The target is Cystatin-B from Percomorphaceae.

Target sequence: SVYFHRMAQTIAGGYMEAREASKEIQQICDKVKRHVEGKTNKMYGVFKAVQYRSQVVAGVNYLIKVHVGGHSYLHLKVWKKLPSYGGEVVLFNVEQNPRKNLSDFFKFL

Starting binder sequence: SREELVRQYAEGSFQGLEDQFEAIKSKTKKTKSEVLMEPAEAGEPAMREAMRQNGFTEKEIDEILKILKELIKKADQ

All structures and binding effects described here were predicted by computation, and none should be taken as an experimental result.

## Variant 1: G16L/I24M

Both swaps were in the binder's first helix, where the backbone of G16 hydrogen-bonded to target N61 and I24 rested against target W79. Predicted affinity fell sharply. The variant could not be placed reliably on the target, and the result did not separate the effects of the two swaps.

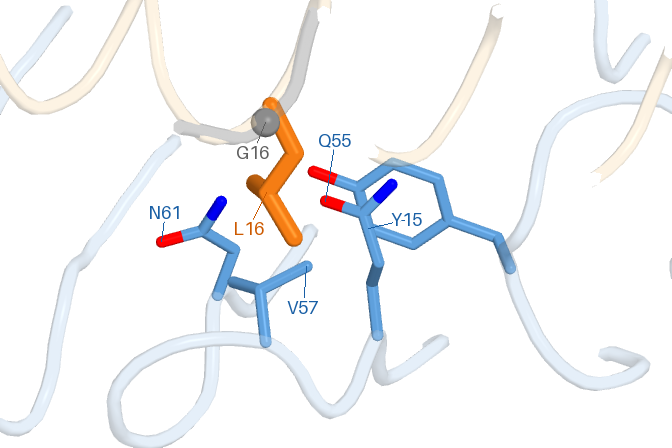
G16L is overlaid on the earlier pose near target Y15, Q55, V57 and N61, with the old side chain gray, the new one orange and target residues blue. Only one of the repeated predictions is pictured each time, with dashes for its possible hydrogen bonds; the text counts only contacts that most of the models share.

## Variant 2: V35W

Binder V35, in the second helix, had no consistent contact with the target. With tryptophan there, predicted affinity increased, and this became the working design. W35 lay against target W79, although binder Q20 lost contact with target F92. The large indole ring probably reached an aromatic surface that valine was too short to cover.

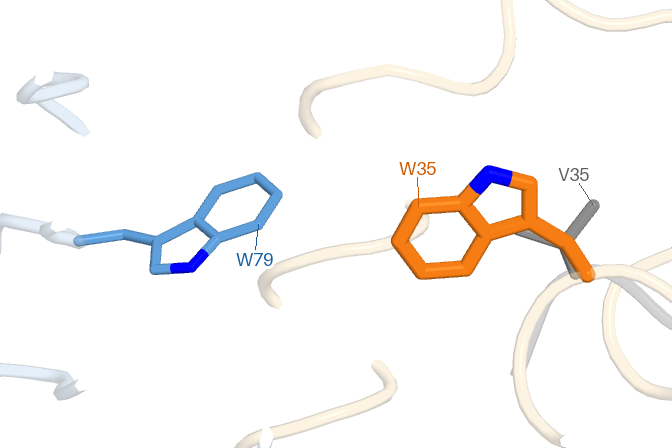
V35W is shown beside target W79.

## Variant 3: G16A/E38S

Binder G16 made its backbone hydrogen bond to target N61, while E38, in the second helix, only grazed target Y85. The pair ranked far worse. A16 met target Q55 and S38 met Y85, but the binder shifted. Despite new contacts from its Y9 and S13, it lost the hydrogen bonds from position 16 to N61 and from G12 to target Q55, along with D19's salt bridge to target K77. Even a methyl group at 16 may have displaced the helix, though E38S could have contributed.

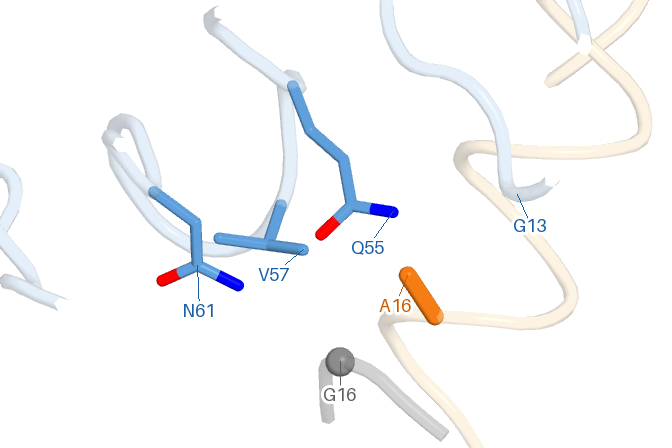
G16A is shown among target G13, Q55, V57 and N61.

## Variant 4: G43M

G43, in the binder's second helix, lay at the fringe of target V57 and L82. Computed binding went down. Methionine made contact with both residues, and binder Q53 reached target M16, so the contacts did not explain the decline.

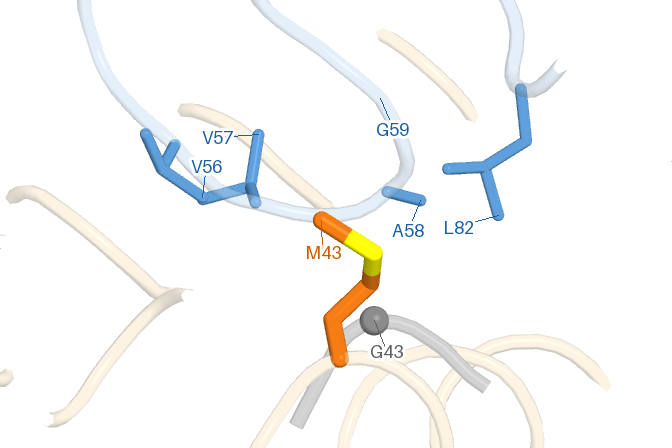
G43M is shown with target V56, V57, A58, G59 and L82.

## Variant 5: R2M/A50F

Near the binder's N-terminus, R2 brushed target F4, and in the second helix A50 sat against target V56. Predicted affinity decreased steeply, and no dependable binding arrangement emerged. A phenyl ring may have been too bulky for alanine's place, but this variant could not rule out R2M.

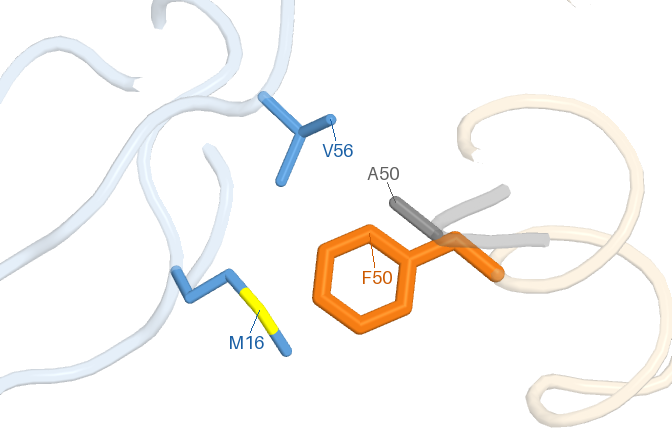
A50F is superimposed on the earlier pose near target M16 and V56.

## Variant 6: L5A/L17A

These swaps shortened two leucines in the binder's first helix. L5 had no lasting target contact, whereas L17 nestled against target V57 and A58. The variant ranked much lower, and its position on the target was uncertain. Losing L17's hydrophobic cover of that loop was a plausible cause, although L5A might also have weakened the binder's own fold.

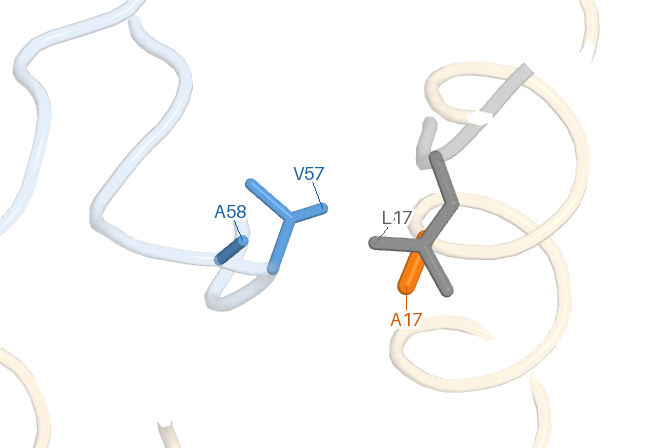
L17A is shown next to target V57 and A58.

## Variant 7: G16L

Here leucine alone replaced binder G16, whose backbone bonded to target N61. Computed binding dropped a long way, with no trustworthy placement of the binder. G16L was therefore damaging even without I24M. Glycine has no side chain and lets a helix approach its partner closely, which leucine probably prevented.

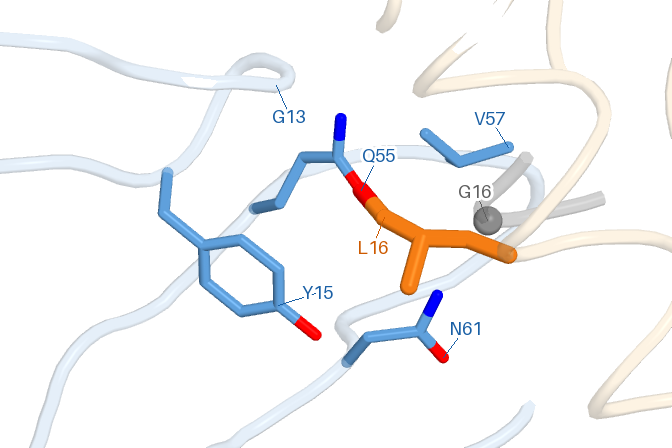
G16L is shown among target G13, Y15, Q55, V57 and N61.

## Variant 8: G16T

Threonine, smaller and more polar than leucine, took the place of binder G16 opposite target N61. Predicted affinity fell heavily, and the complex could not be modelled with confidence. Threonine branches right beside the backbone, so its hydroxyl was unlikely to make up for the crowding.

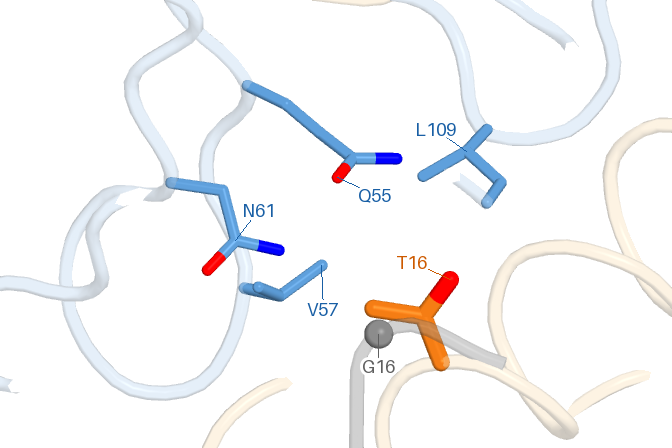
G16T is shown with target Q55, V57, N61 and L109.

## Variant 9: F56T

F56, in a loop of the binder, leaned on target I11. The variant ranked lower than the working design. T56 kept no steady hold on the target, the binder moved, and its M47 left target V56. The aromatic ring may have helped steady this end of the interface in a way that a small polar group could not.

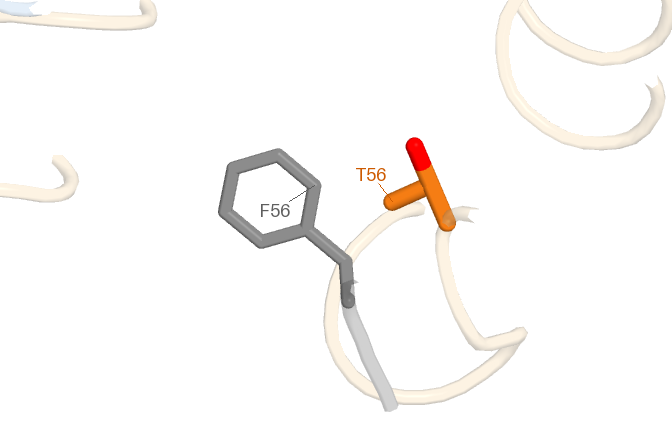
F56T is shown with the old binder overlaid on the new pose and no target residue near enough to draw.

## Variant 10: Q20Y/G43W

Binder Q20, in the first helix, hydrogen-bonded to target N61 and the backbone of target A58, and also lay against A58 and target W79. Binder G43 hardly touched target V57 and L82. With both made aromatic, the design ranked far worse and had no reliable docked position. Tyrosine probably could not reproduce the bonds of glutamine's amide, and tryptophan may have added crowding.

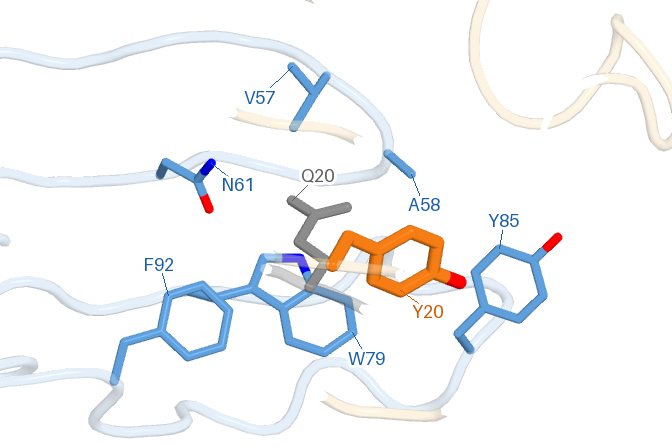
Q20Y is shown among target V57, A58, N61, W79, Y85 and F92.

## Variant 11: I24R/P39M

Binder I24 rested on target W79, and P39, in the second helix, skimmed target A58, L82 and Y85. Predicted affinity decreased greatly. M39 reached A58, W79 and Y85, while R24 kept the W79 contact but brought its positive charge close to target K81. The binder shifted, taking its L17 and Q20 off A58 and its M47 off target V56. Charge repulsion was a reasonable suspect, though neither swap was tested alone.

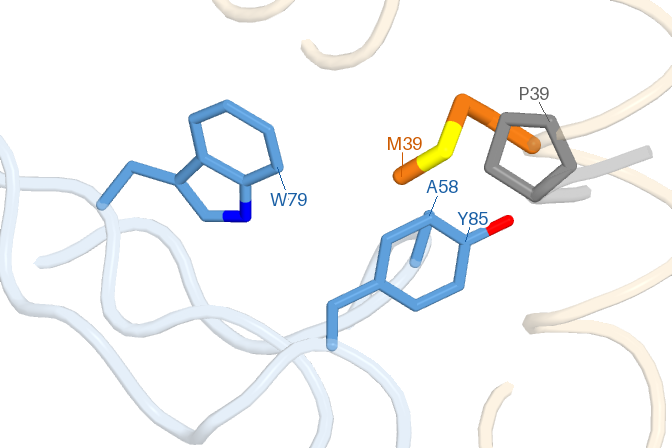
P39M is shown with target A58, W79 and Y85.

## Variant 12: G16R

This swap put a long, positively charged side chain on binder position 16, where glycine's backbone bonded to target N61. Computed binding went far down, and no convincing complex was found. Arginine's flexibility apparently did not overcome the lack of room, and nearby target K77 may have repelled it as well.

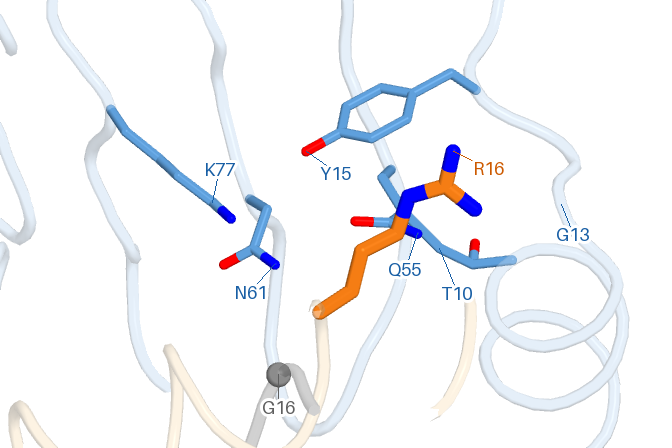
G16R is shown among target T10, G13, Y15, Q55, N61 and K77.

## Variant 13: G16Q

Glutamine offered a neutral amide in place of binder G16, the backbone partner of target N61. It ranked much worse and left the binder's placement unresolved. Hydrophobic, polar and charged replacements had now all fared badly, pointing to size as the likely problem.

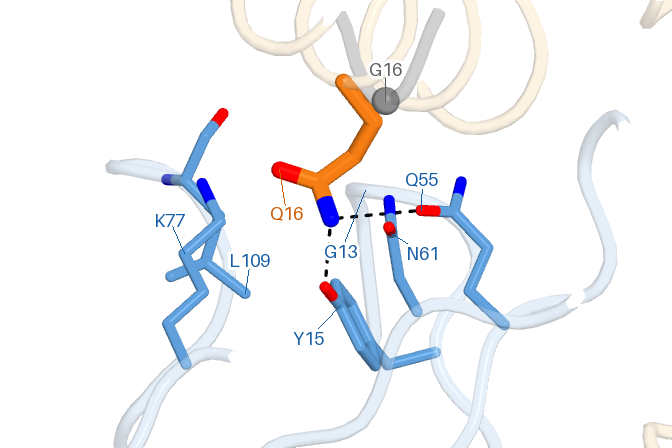
G16Q is shown with target G13, Y15, Q55, N61, K77 and L109.

## Variant 14: Q20R

Binder Q20 linked target N61 and the backbone of target A58 through hydrogen bonds while lying against target W79. Arginine brought a large fall in predicted affinity, with no well-defined binding position. Glutamine both donates and accepts hydrogen bonds, whereas arginine's side chain is longer and only donates. As with tyrosine, the shape and bonding pattern probably did not fit.

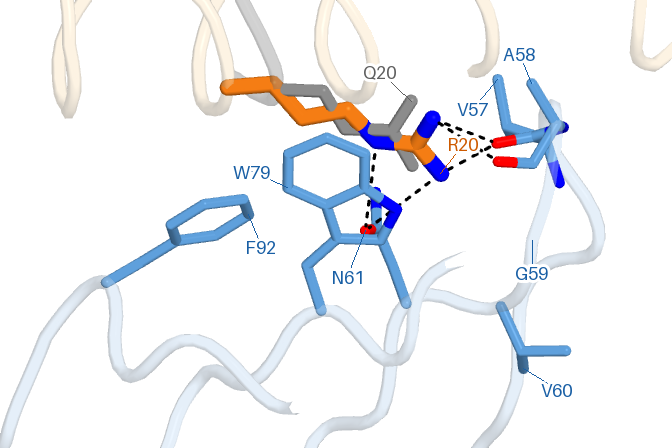
Q20R is shown among target V57, A58, G59, V60, N61, W79 and F92.

## Variant 15: I24V/M47F

Binder I24 contacted target W79, and M47, in the second helix, covered target V56 and V57. Predicted affinity was essentially unchanged, and the working design was kept. V24 still met W79 and F47 still met V57, but position 47 lost V56, and binder L17 and Q20 no longer lay against target A58. These hydrophobic replacements seemed tolerable together, without offering a gain.

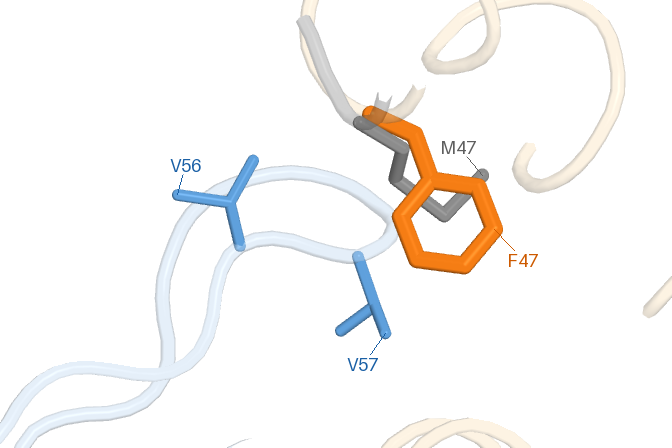
M47F is shown beside target V56 and V57.

## Variant 16: A50F

This time phenylalanine replaced binder A50, next to target V56, with no accompanying swap. The variant ranked far lower. F50 touched target S54, V56 and V60, but the binder changed position. Its Y9, S13 and Q20 gained contacts, while G16 lost its bond to target N61 and D19 lost both its salt bridge to target K77 and its contact with target F92. Making room for the ring probably pulled the first helix off these anchors.

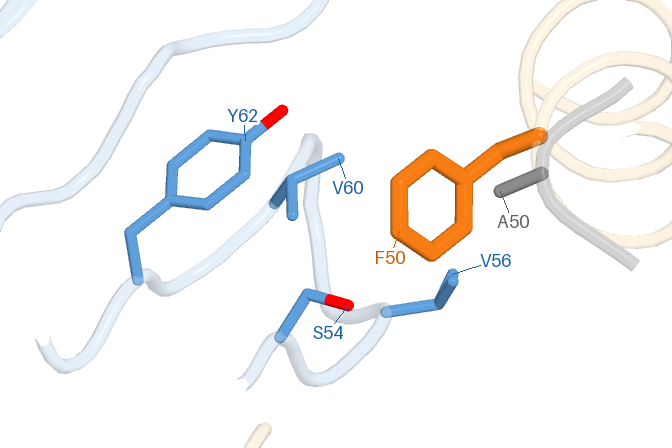
A50F is shown near target S54, V56, V60 and Y62, with the old binder overlaid on the new pose.

## Variant 17: M47I/F56L

Binder M47 lay across target V56 and V57, and binder F56 touched target I11. Computed binding went down. In a shifted pose, I47 met target A58 and L56 met target R6. Other contacts formed, but binder A50 came away from V56. Both swaps kept hydrophobic character, so shape may have mattered, though their separate effects were unknown.

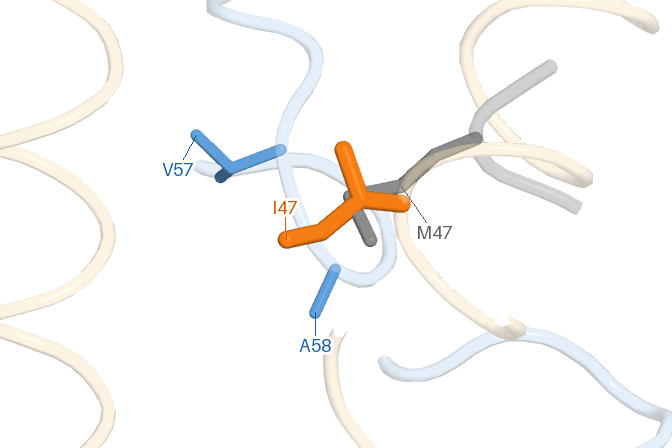
M47I is shown near target V57 and A58, with the old binder superimposed on the new pose.

## Variant 18: A50S

Serine added a hydroxyl to binder A50, which sat against target V56. Predicted affinity rose, and the swap joined V35W in the working design. S50 kept the V56 contact with no new hydrogen bond to the target, so the contacts left the gain unexplained. Unlike phenylalanine, serine was presumably small enough for the space.

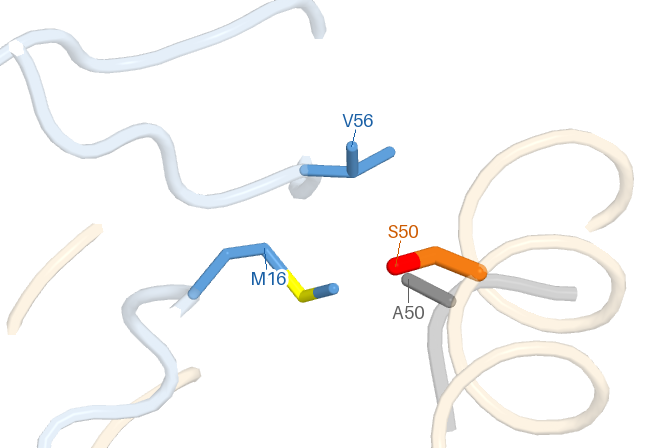
A50S is shown with target M16 and V56.

## Variant 19: P39M/N54Q

In the binder's second helix, P39 lightly touched target A58, L82 and Y85, and N54 contacted target I11 and M16. The pair ranked better, and both swaps were carried forward. M39 settled against A58 and Y85, and binder E38 gained a hydrogen bond to Y85. Q54 kept M16, but it and binder Y9 and F56 were no longer on I11. Better coverage of Y85 may have outweighed that loss, although neither swap could be credited alone.

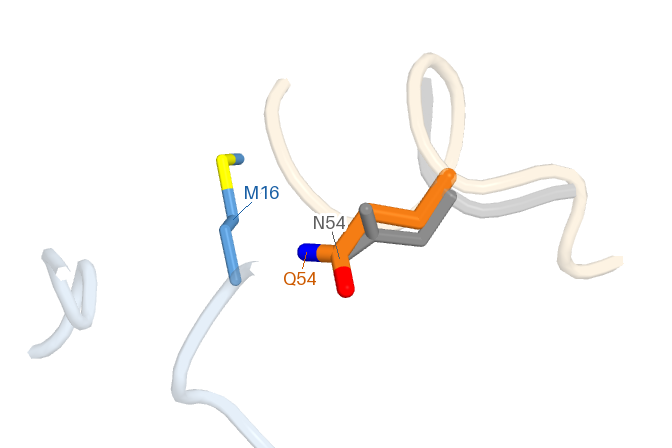
N54Q is shown beside target M16, with the old binder overlaid on the new pose.

## What the target wants

The best design overall combined V35W, P39M, A50S and N54Q. It ranked far better than the starting binder, and its interface was predicted with confidence.

Final binder sequence: SREELVRQYAEGSFQGLEDQFEAIKSKTKKTKSEWLMEMAEAGEPAMRESMRQQGFTEKEIDEILKILKELIKKADQ

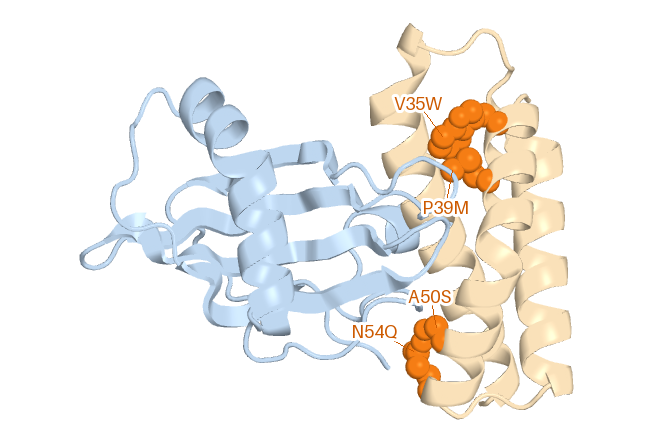
The whole final complex is shown with the target pale blue, the binder pale orange and side chains that differ from the start as orange spheres.

The predictions favored a first helix held close to the target, with the backbones of binder G12 and G16 bonded to target Q55 and N61. Position 16 appeared to need glycine, and position 20 a glutamine bonding to N61 and the backbone of target A58. Around these, binder D19 paired with target K77, while hydrophobic L17, A23 and I24 covered target V57 and A58, F92, and W79, respectively.

On the binder's second helix, the predictions favored tryptophan at 35 against target W79, a hydrophobic residue such as methionine at 47 over target V56 and V57, and a small residue at 50, with serine the best tried. M39 and Q54 were favored as a pair, facing target Y85 and M16. Binder F56 was preferred to threonine, even though its I11 contact was absent from the final model.

The modelled results argued against any side chain at binder position 16, arginine at 20, and bulk at 43 or 50. Less directly, they warned against shortening L17 or placing a positive charge near target K81. New contacts did not reliably raise predicted affinity, especially when they came at the cost of the first helix's hydrogen bonds and salt bridge.